A binder at this site has to cover exposed leucines while also satisfying the aspartates and glutamines beside them, polar groups that are costly to bury without a partner. The surface is mostly helical and belongs to a MerR family transcriptional regulator from Microbacteriaceae, possibly a single domain of it.

Target sequence: MTTEQGPNMIMHIGELAEKSKMSLRTIRHYDEVGLLKPSGRSEGGFRLYTADDLDRLLLIRQIKALGFSLEDMADILHIIQTLQSDNAAADTPGTRVKLDGYLEQALERRTKLQDYLARGDEIIATLEALSR

Starting nanobody (VHH): QVQLQESGGGLVQAGGSLRLSCTTSGRTGAIARLSWFRQAPGEEREFVGAIRRPGGITDYADSVKGRFTISRDNAKNTFYLQMNSLKTEDTAVYYCAATLLLIKSGDERGYYWGQGTQVTVSS

The predicted pose of the binder on its target:
Amino acid sequence: MTTEQGPNMIMHIGELAEKSKMSLRTIRHYDEVGLLKPSGRSEGGFRLYTADDLDRLLLIRQIKALGFSLEDMADILHIIQTLQSDNAAADTPGTRVKLDGYLEQALERRTKLQDYLARGDEIIATLEALSR
Amino acid sequence: QVQLQESGGGLVQAGGSLRLSCTTSGRTGAIARLSWFRQAPGEEREFVGAIRRPGGITDYADSVKGRFTISRDNAKNTFYLQMNSLKTEDTAVYYCAATLLLIKSGDERGYYWGQGTQVTVSS
């Protein structure tokens, strides 16, 4: 029985890479370091990923776009998952302090990206003016 | 902890178009994926399509590819199903459903469901 669409999607690493626009090497590395573990293995030992695994990988891609290290990304994912679980014992002042710190860093990184966009637009305009 | 409300259903002639809306409330920042399902009388609920909040990537059932488009408006916490070139076979109750990022909650498959909106396509 094979489920290939919607909520029952099962993917090998190649399809996951295609859908996420991330390299096979990166996805393998995320497995090695525990950032994204496959949900299963086929009988032949190939990594199997679900629709939820793709959701997680896309979130990782968003966090990476802000320039966070692998260590910080793992910490951010853990904080998000902890605070979403409704486990009152896990929702500690320490976790909230960490969240606030990462939020502050994310806001600073967003501002830097906006500045880079503006600088990029200026050089593109220069190149366009010269490109006759 | 997510509530969903569909709207925009109604009667439409074959070949016509209709846009459904799904307004979300509650912990909307926690939504990972918004899906549309439909159920015709006497049939099982079937997947129509989905949009993933991270990256905006969409996925569609083969039966609706090229005719239906899912989009979102994050400012309004609203997702849309644009249905074009409607056929009588598209007649069903349409449901929006949400899964949360990084956790499994809701029903046994991890979904929170709306109440549904009826779409009827007349020939």

Structures here are modelled, and every outcome is a prediction drawn from them, not a measurement. Numbering is sequential along each chain, with no antibody scheme. Residues are the nanobody's unless marked as the target's, and the parent sequence is the best design so far.

## Design 1

R33K changes CDR1's Arg33, which forms salt bridges with target Asp52 and Asp55. G55Y and D59M change CDR2 residues that graze target Arg61 and Met9, respectively. Predicted affinity decreases sharply, and no reliable binding pose emerges. Lysine keeps the charge but may not reproduce arginine's hydrogen bonds, though any of the mutations could be responsible.

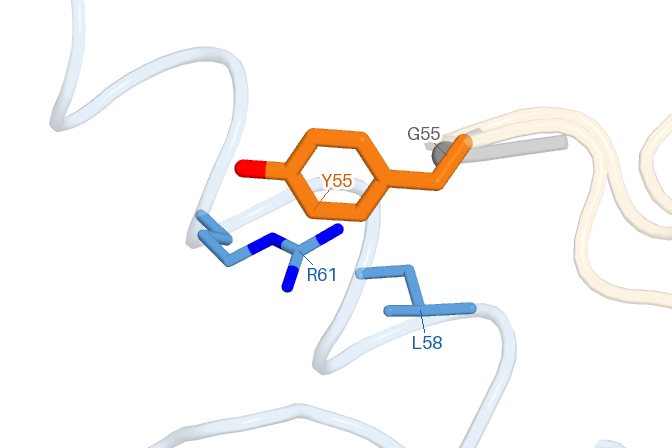
G55Y overlaid on the parent pose, with the old residue gray, the new one orange, and target Leu58 and Arg61 blue. Here and below, any dashes link polar atoms that lie close in one sampled model; only those that persist from model to model count as bonds in the text.

## Design 2

A32L and T99Y enlarge residues near target Asp55, which Ala32 rests against and Thr99 only brushes. L101T alters a CDR3 leucine that contacts target Leu59 and hydrogen-bonds through its backbone to target Gln84. The modelled interface deteriorates severely. The nanobody cannot be placed with confidence, so crowding around the aspartate is only one possible cause.

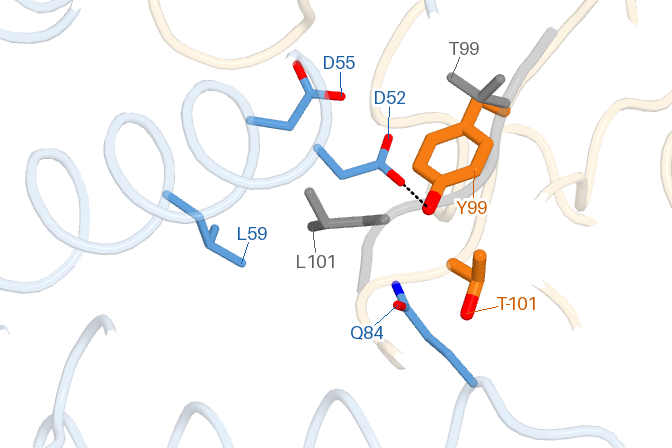
L101T and T99Y with target Asp52, Asp55, Leu59 and Gln84.

## Design 3

R33G, L101A and L102T shorten the salt-bridging arginine and two CDR3 leucines. Leu101 meets target Leu59, while Leu102 nestles among target Arg56, Leu59, Leu77, Ile80 and Gln81. Predicted binding is far weaker, with no dependable pose. Removing charge pairing and hydrophobic burial together probably leaves too little to hold the complex.

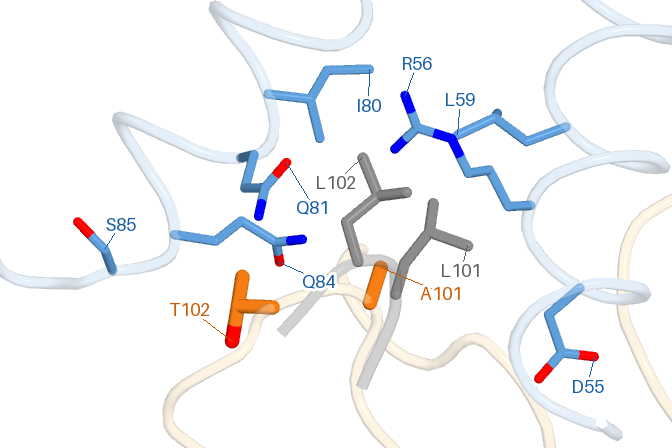
L102T and L101A overlaid on the parent pose, near target Arg56, Leu59, Ile80 and Gln81.

## Design 4

I103R replaces a CDR3 isoleucine lying against target Gln84. Predicted affinity is essentially unchanged, and the starting sequence remains the parent. Arg103 makes a salt bridge with target Asp52, but Leu101 loses its backbone hydrogen bond to target Gln84, so gain and loss may cancel.

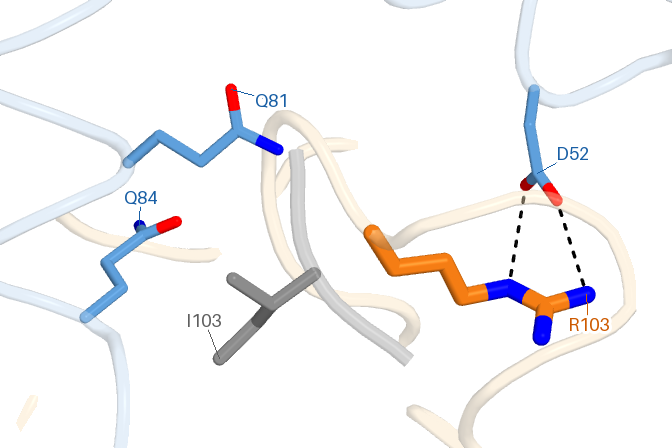
I103R with target Asp52, Gln81 and Gln84.

## Design 5

P54L, I103V and R109N come together. In the parent, CDR2's Pro54 touches target Leu58 and Gln62, Ile103 touches target Gln84, and CDR3's Arg109 hydrogen-bonds to target Asn8. The modelled interface improves, and this becomes the parent sequence.

Leu54 additionally reaches target Leu59, Val103 adds target Gln81, and Asn109 has no lasting partner. Elsewhere, Arg52 and Asp59 gain hydrogen bonds to the backbone of target Ala51 and Gly6, respectively, while Tyr111 leaves target Pro7. The loops may be seated better, but this comparison cannot credit any one mutation.

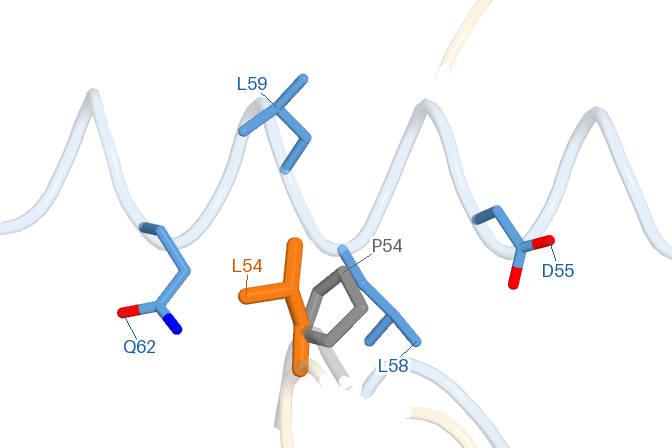
P54L with target Asp55, Leu58, Leu59 and Gln62.

## Design 6

R33Y and L102Y put tyrosines in place of the arginine at the target's aspartate pair and the leucine in its hydrophobic patch. G55N changes the glycine close to target Arg61. The design is far inferior by the score and has no trustworthy pose. Lost charge and an oversized ring at position 102 are both plausible causes.

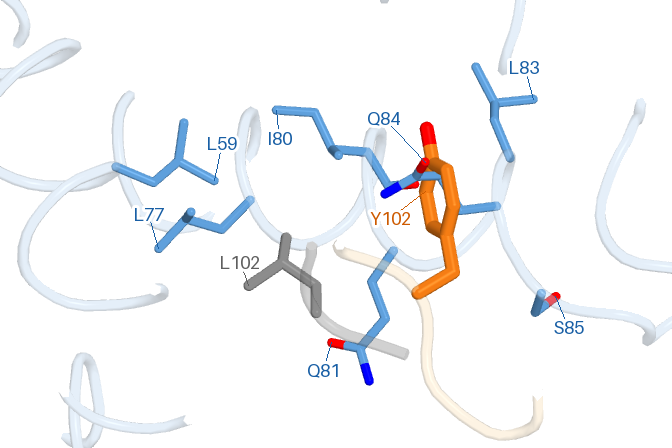
L102Y overlaid on the parent pose, near target Leu59, Leu77, Ile80 and Gln81.

## Design 7

R27Y and D59E change residues that hydrogen-bond to the target backbone, CDR1's Arg27 at target Leu83 and Asp59 at target Gly6. V103L enlarges the valine against target Gln81 and Gln84. Predicted affinity decreases. Tyr27 finds no stable contact, Glu59 moves to target Met9, and Leu103 lies on target Gln84 and Ser85. The lost hydrogen bonds may outweigh gains elsewhere, including one from Ala30's backbone to target Gln84.

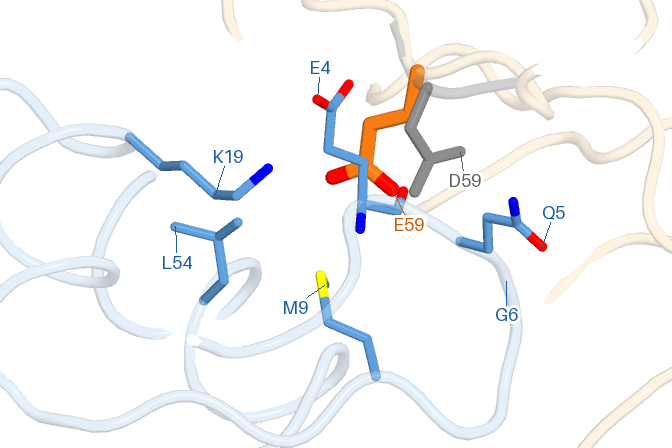
D59E with target Gln5, Gly6, Met9 and Lys19.

## Design 8

L54P restores proline where Leu54 contacts target Leu58, Leu59 and Gln62. Predicted binding holds level, and the parent keeps leucine. Proline gives up only target Leu59. That contact appears dispensable, suggesting that design 5 owes more to I103V, R109N or both.

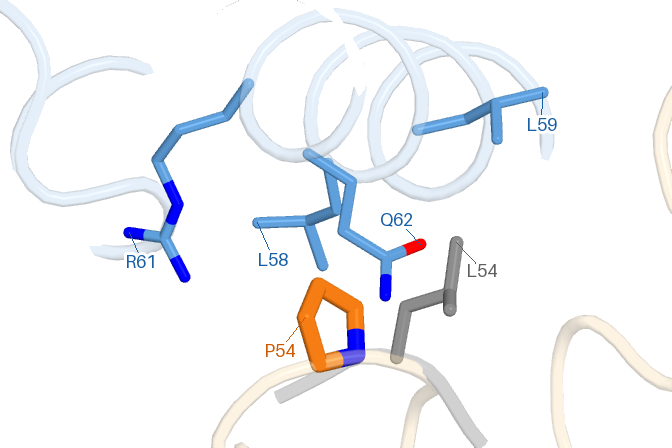
L54P with target Leu58, Leu59, Arg61 and Gln62.

## Design 9

A30S adds a hydroxyl to a CDR1 alanine that skims target Gln84. By the score, the design is comparable to the parent, which stays. Ser30 hydrogen-bonds to that glutamine, perhaps merely replacing bonds that both groups would make with water.

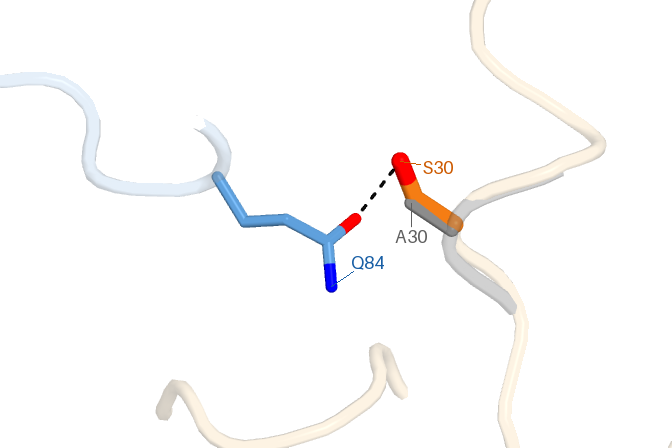
A30S beside target Gln84.

## Design 10

R52H replaces a CDR2 arginine that pairs with target Asp55, hydrogen-bonds to the backbone of target Ala51, and lies across target Leu54 and Leu58. Predicted affinity increases, making this the new parent sequence.

His52 keeps the leucine contacts, rests on target Ala51 and hydrogen-bonds to target Asp55. Arg33 takes over the bond to target Ala51, and Asp59 trades its bond to target Gly6 for a salt bridge with target Lys19. The compact ring probably suits this mixed polar and nonpolar spot while giving Arg33 more room.

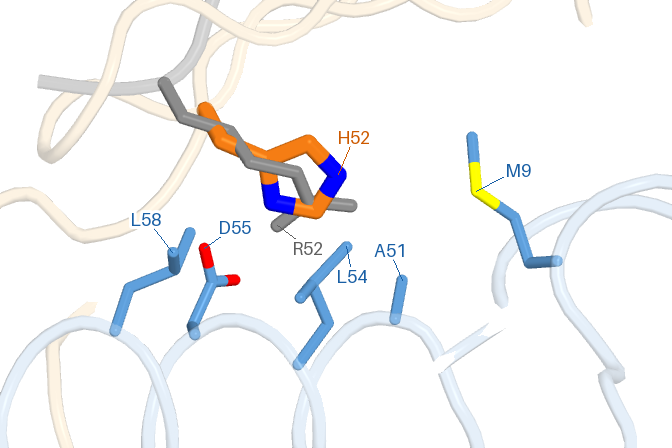
R52H with target Ala51, Leu54, Asp55 and Leu58.

## Design 11

V103R introduces a charge where valine meets target Gln81 and Gln84. Predicted affinity scarcely moves, so valine is retained. Arg103 pairs with target Asp86, but the pose shifts and Leu102 loses its backbone hydrogen bond to target Gln81. As in design 4, a new salt bridge seems offset by a lost backbone bond.

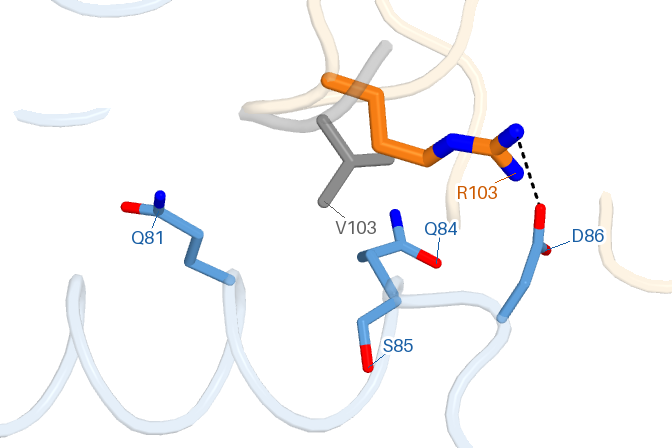
V103R with target Gln81, Gln84, Ser85 and Asp86.

## Design 12

A30L, V103R and G110N alter the alanine near target Gln84, the valine on target Gln81 and Gln84, and a CDR3 glycine with no persistent contact. The modelled interface rates about the same, and the parent stands. Leu30 leans on target Gln84, Arg103 makes only glancing contacts, and Asn110 stays unengaged. The pose shifts, breaking Asp59's salt bridge and Leu102's backbone bond. The contacts do not clearly explain why this costs so little.

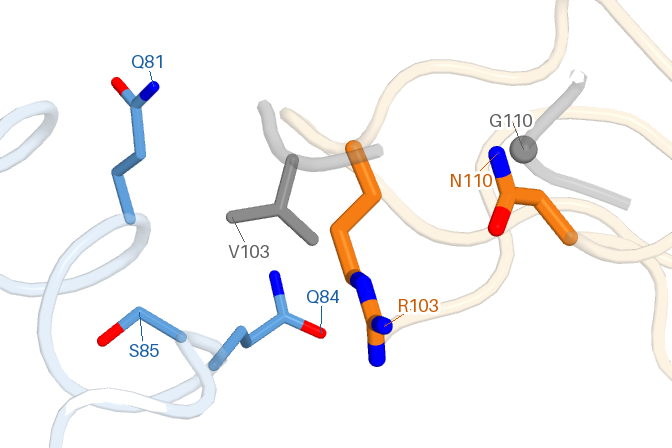
V103R and G110N with target Gln81, Gln84 and Ser85.

## Design 13

A32S modifies the CDR1 alanine against target Asp55. There is no appreciable change in predicted binding, and alanine stays. Ser32 makes the same contact without a new hydrogen bond, so either small side chain appears to fit.

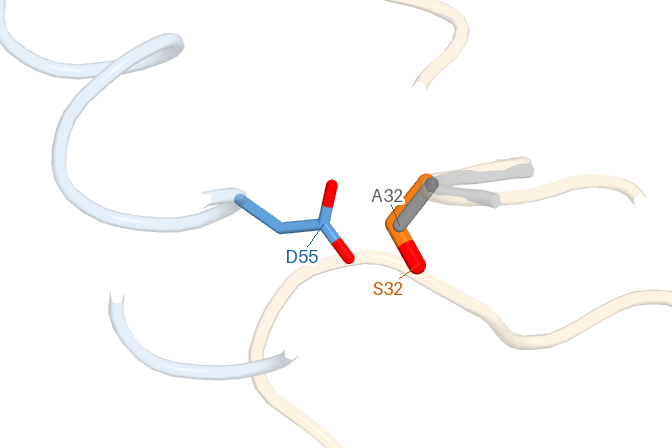
A32S beside target Asp55.

## Design 14

R33F, L54S and L102I change the arginine at target Ala51, Asp52 and Asp55, the leucine over target Leu58, Leu59 and Gln62, and the leucine reaching target Leu77 and Ile80. A large decrease in predicted affinity follows, leaving no credible pose. Phenylalanine cannot form salt bridges, serine offers less nonpolar surface, and isoleucine branches differently, but their effects cannot be separated.

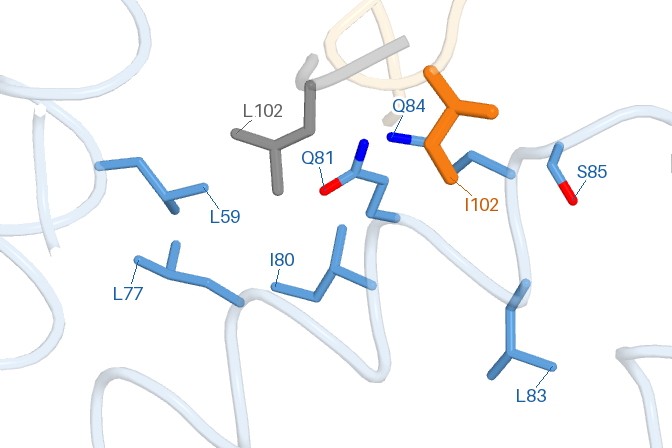
L102I overlaid on the parent pose, near target Leu59, Leu77, Ile80 and Gln81.

## Design 15

R33Y alone replaces the arginine that bridges target Asp52 and Asp55 and bonds to the backbone of target Ala51. Predicted binding is much weaker. Tyr33 touches target Pro7 instead, Asp59 loses its salt bridge, and Leu102 slips from target Leu77. Arg33 therefore seems to position the wider interface, and its loss may contribute to designs 1, 3, 6 and 14.

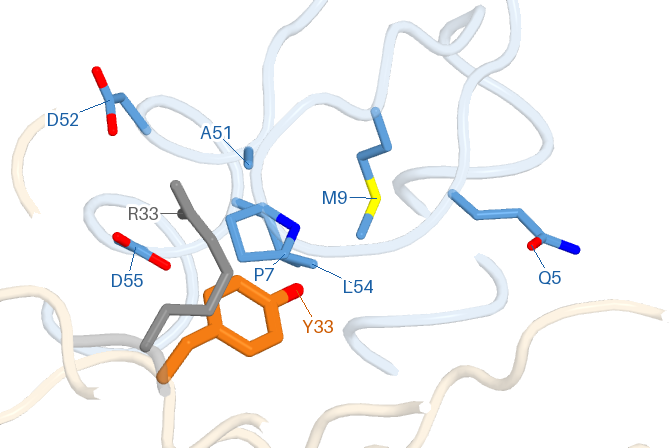
R33Y with target Pro7, Ala51, Asp52 and Asp55.

## What this target wants

The best sequence overall is design 10, which carries R52H, P54L, I103V and R109N. It is far superior to the start by the score, and its interface is modelled with confidence.

Final sequence: QVQLQESGGGLVQAGGSLRLSCTTSGRTGAIARLSWFRQAPGEEREFVGAIHRLGGITDYADSVKGRFTISRDNAKNTFYLQMNSLKTEDTAVYYCAATLLLVKSGDENGYYWGQGTQVTVSS

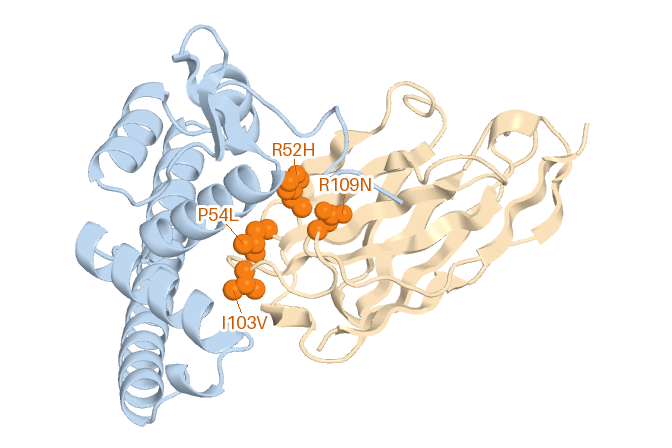
The final complex, with the target pale blue, the nanobody pale orange, and side chains that differ from the start as orange spheres.

The predictions favor arginine at position 33, facing target Asp52 and Asp55, with histidine preferred over a second arginine at nearby position 52. They also favor keeping Leu102 among the target's helical hydrophobic residues and Leu101 beside it, although these leucines are only ever changed alongside other mutations. Asp59 supplies a salt bridge to target Lys19, but its own contribution is not isolated.

Position 32 accepts alanine or serine, position 54 leucine or proline, and position 103 valine or arginine. Extra polar contacts from positions 30 and 103 bring no predicted gain. The clearest change to avoid is replacing Arg33, particularly with an aromatic residue, followed by combinations that disturb the CDR3 leucines or add bulk around target Asp55.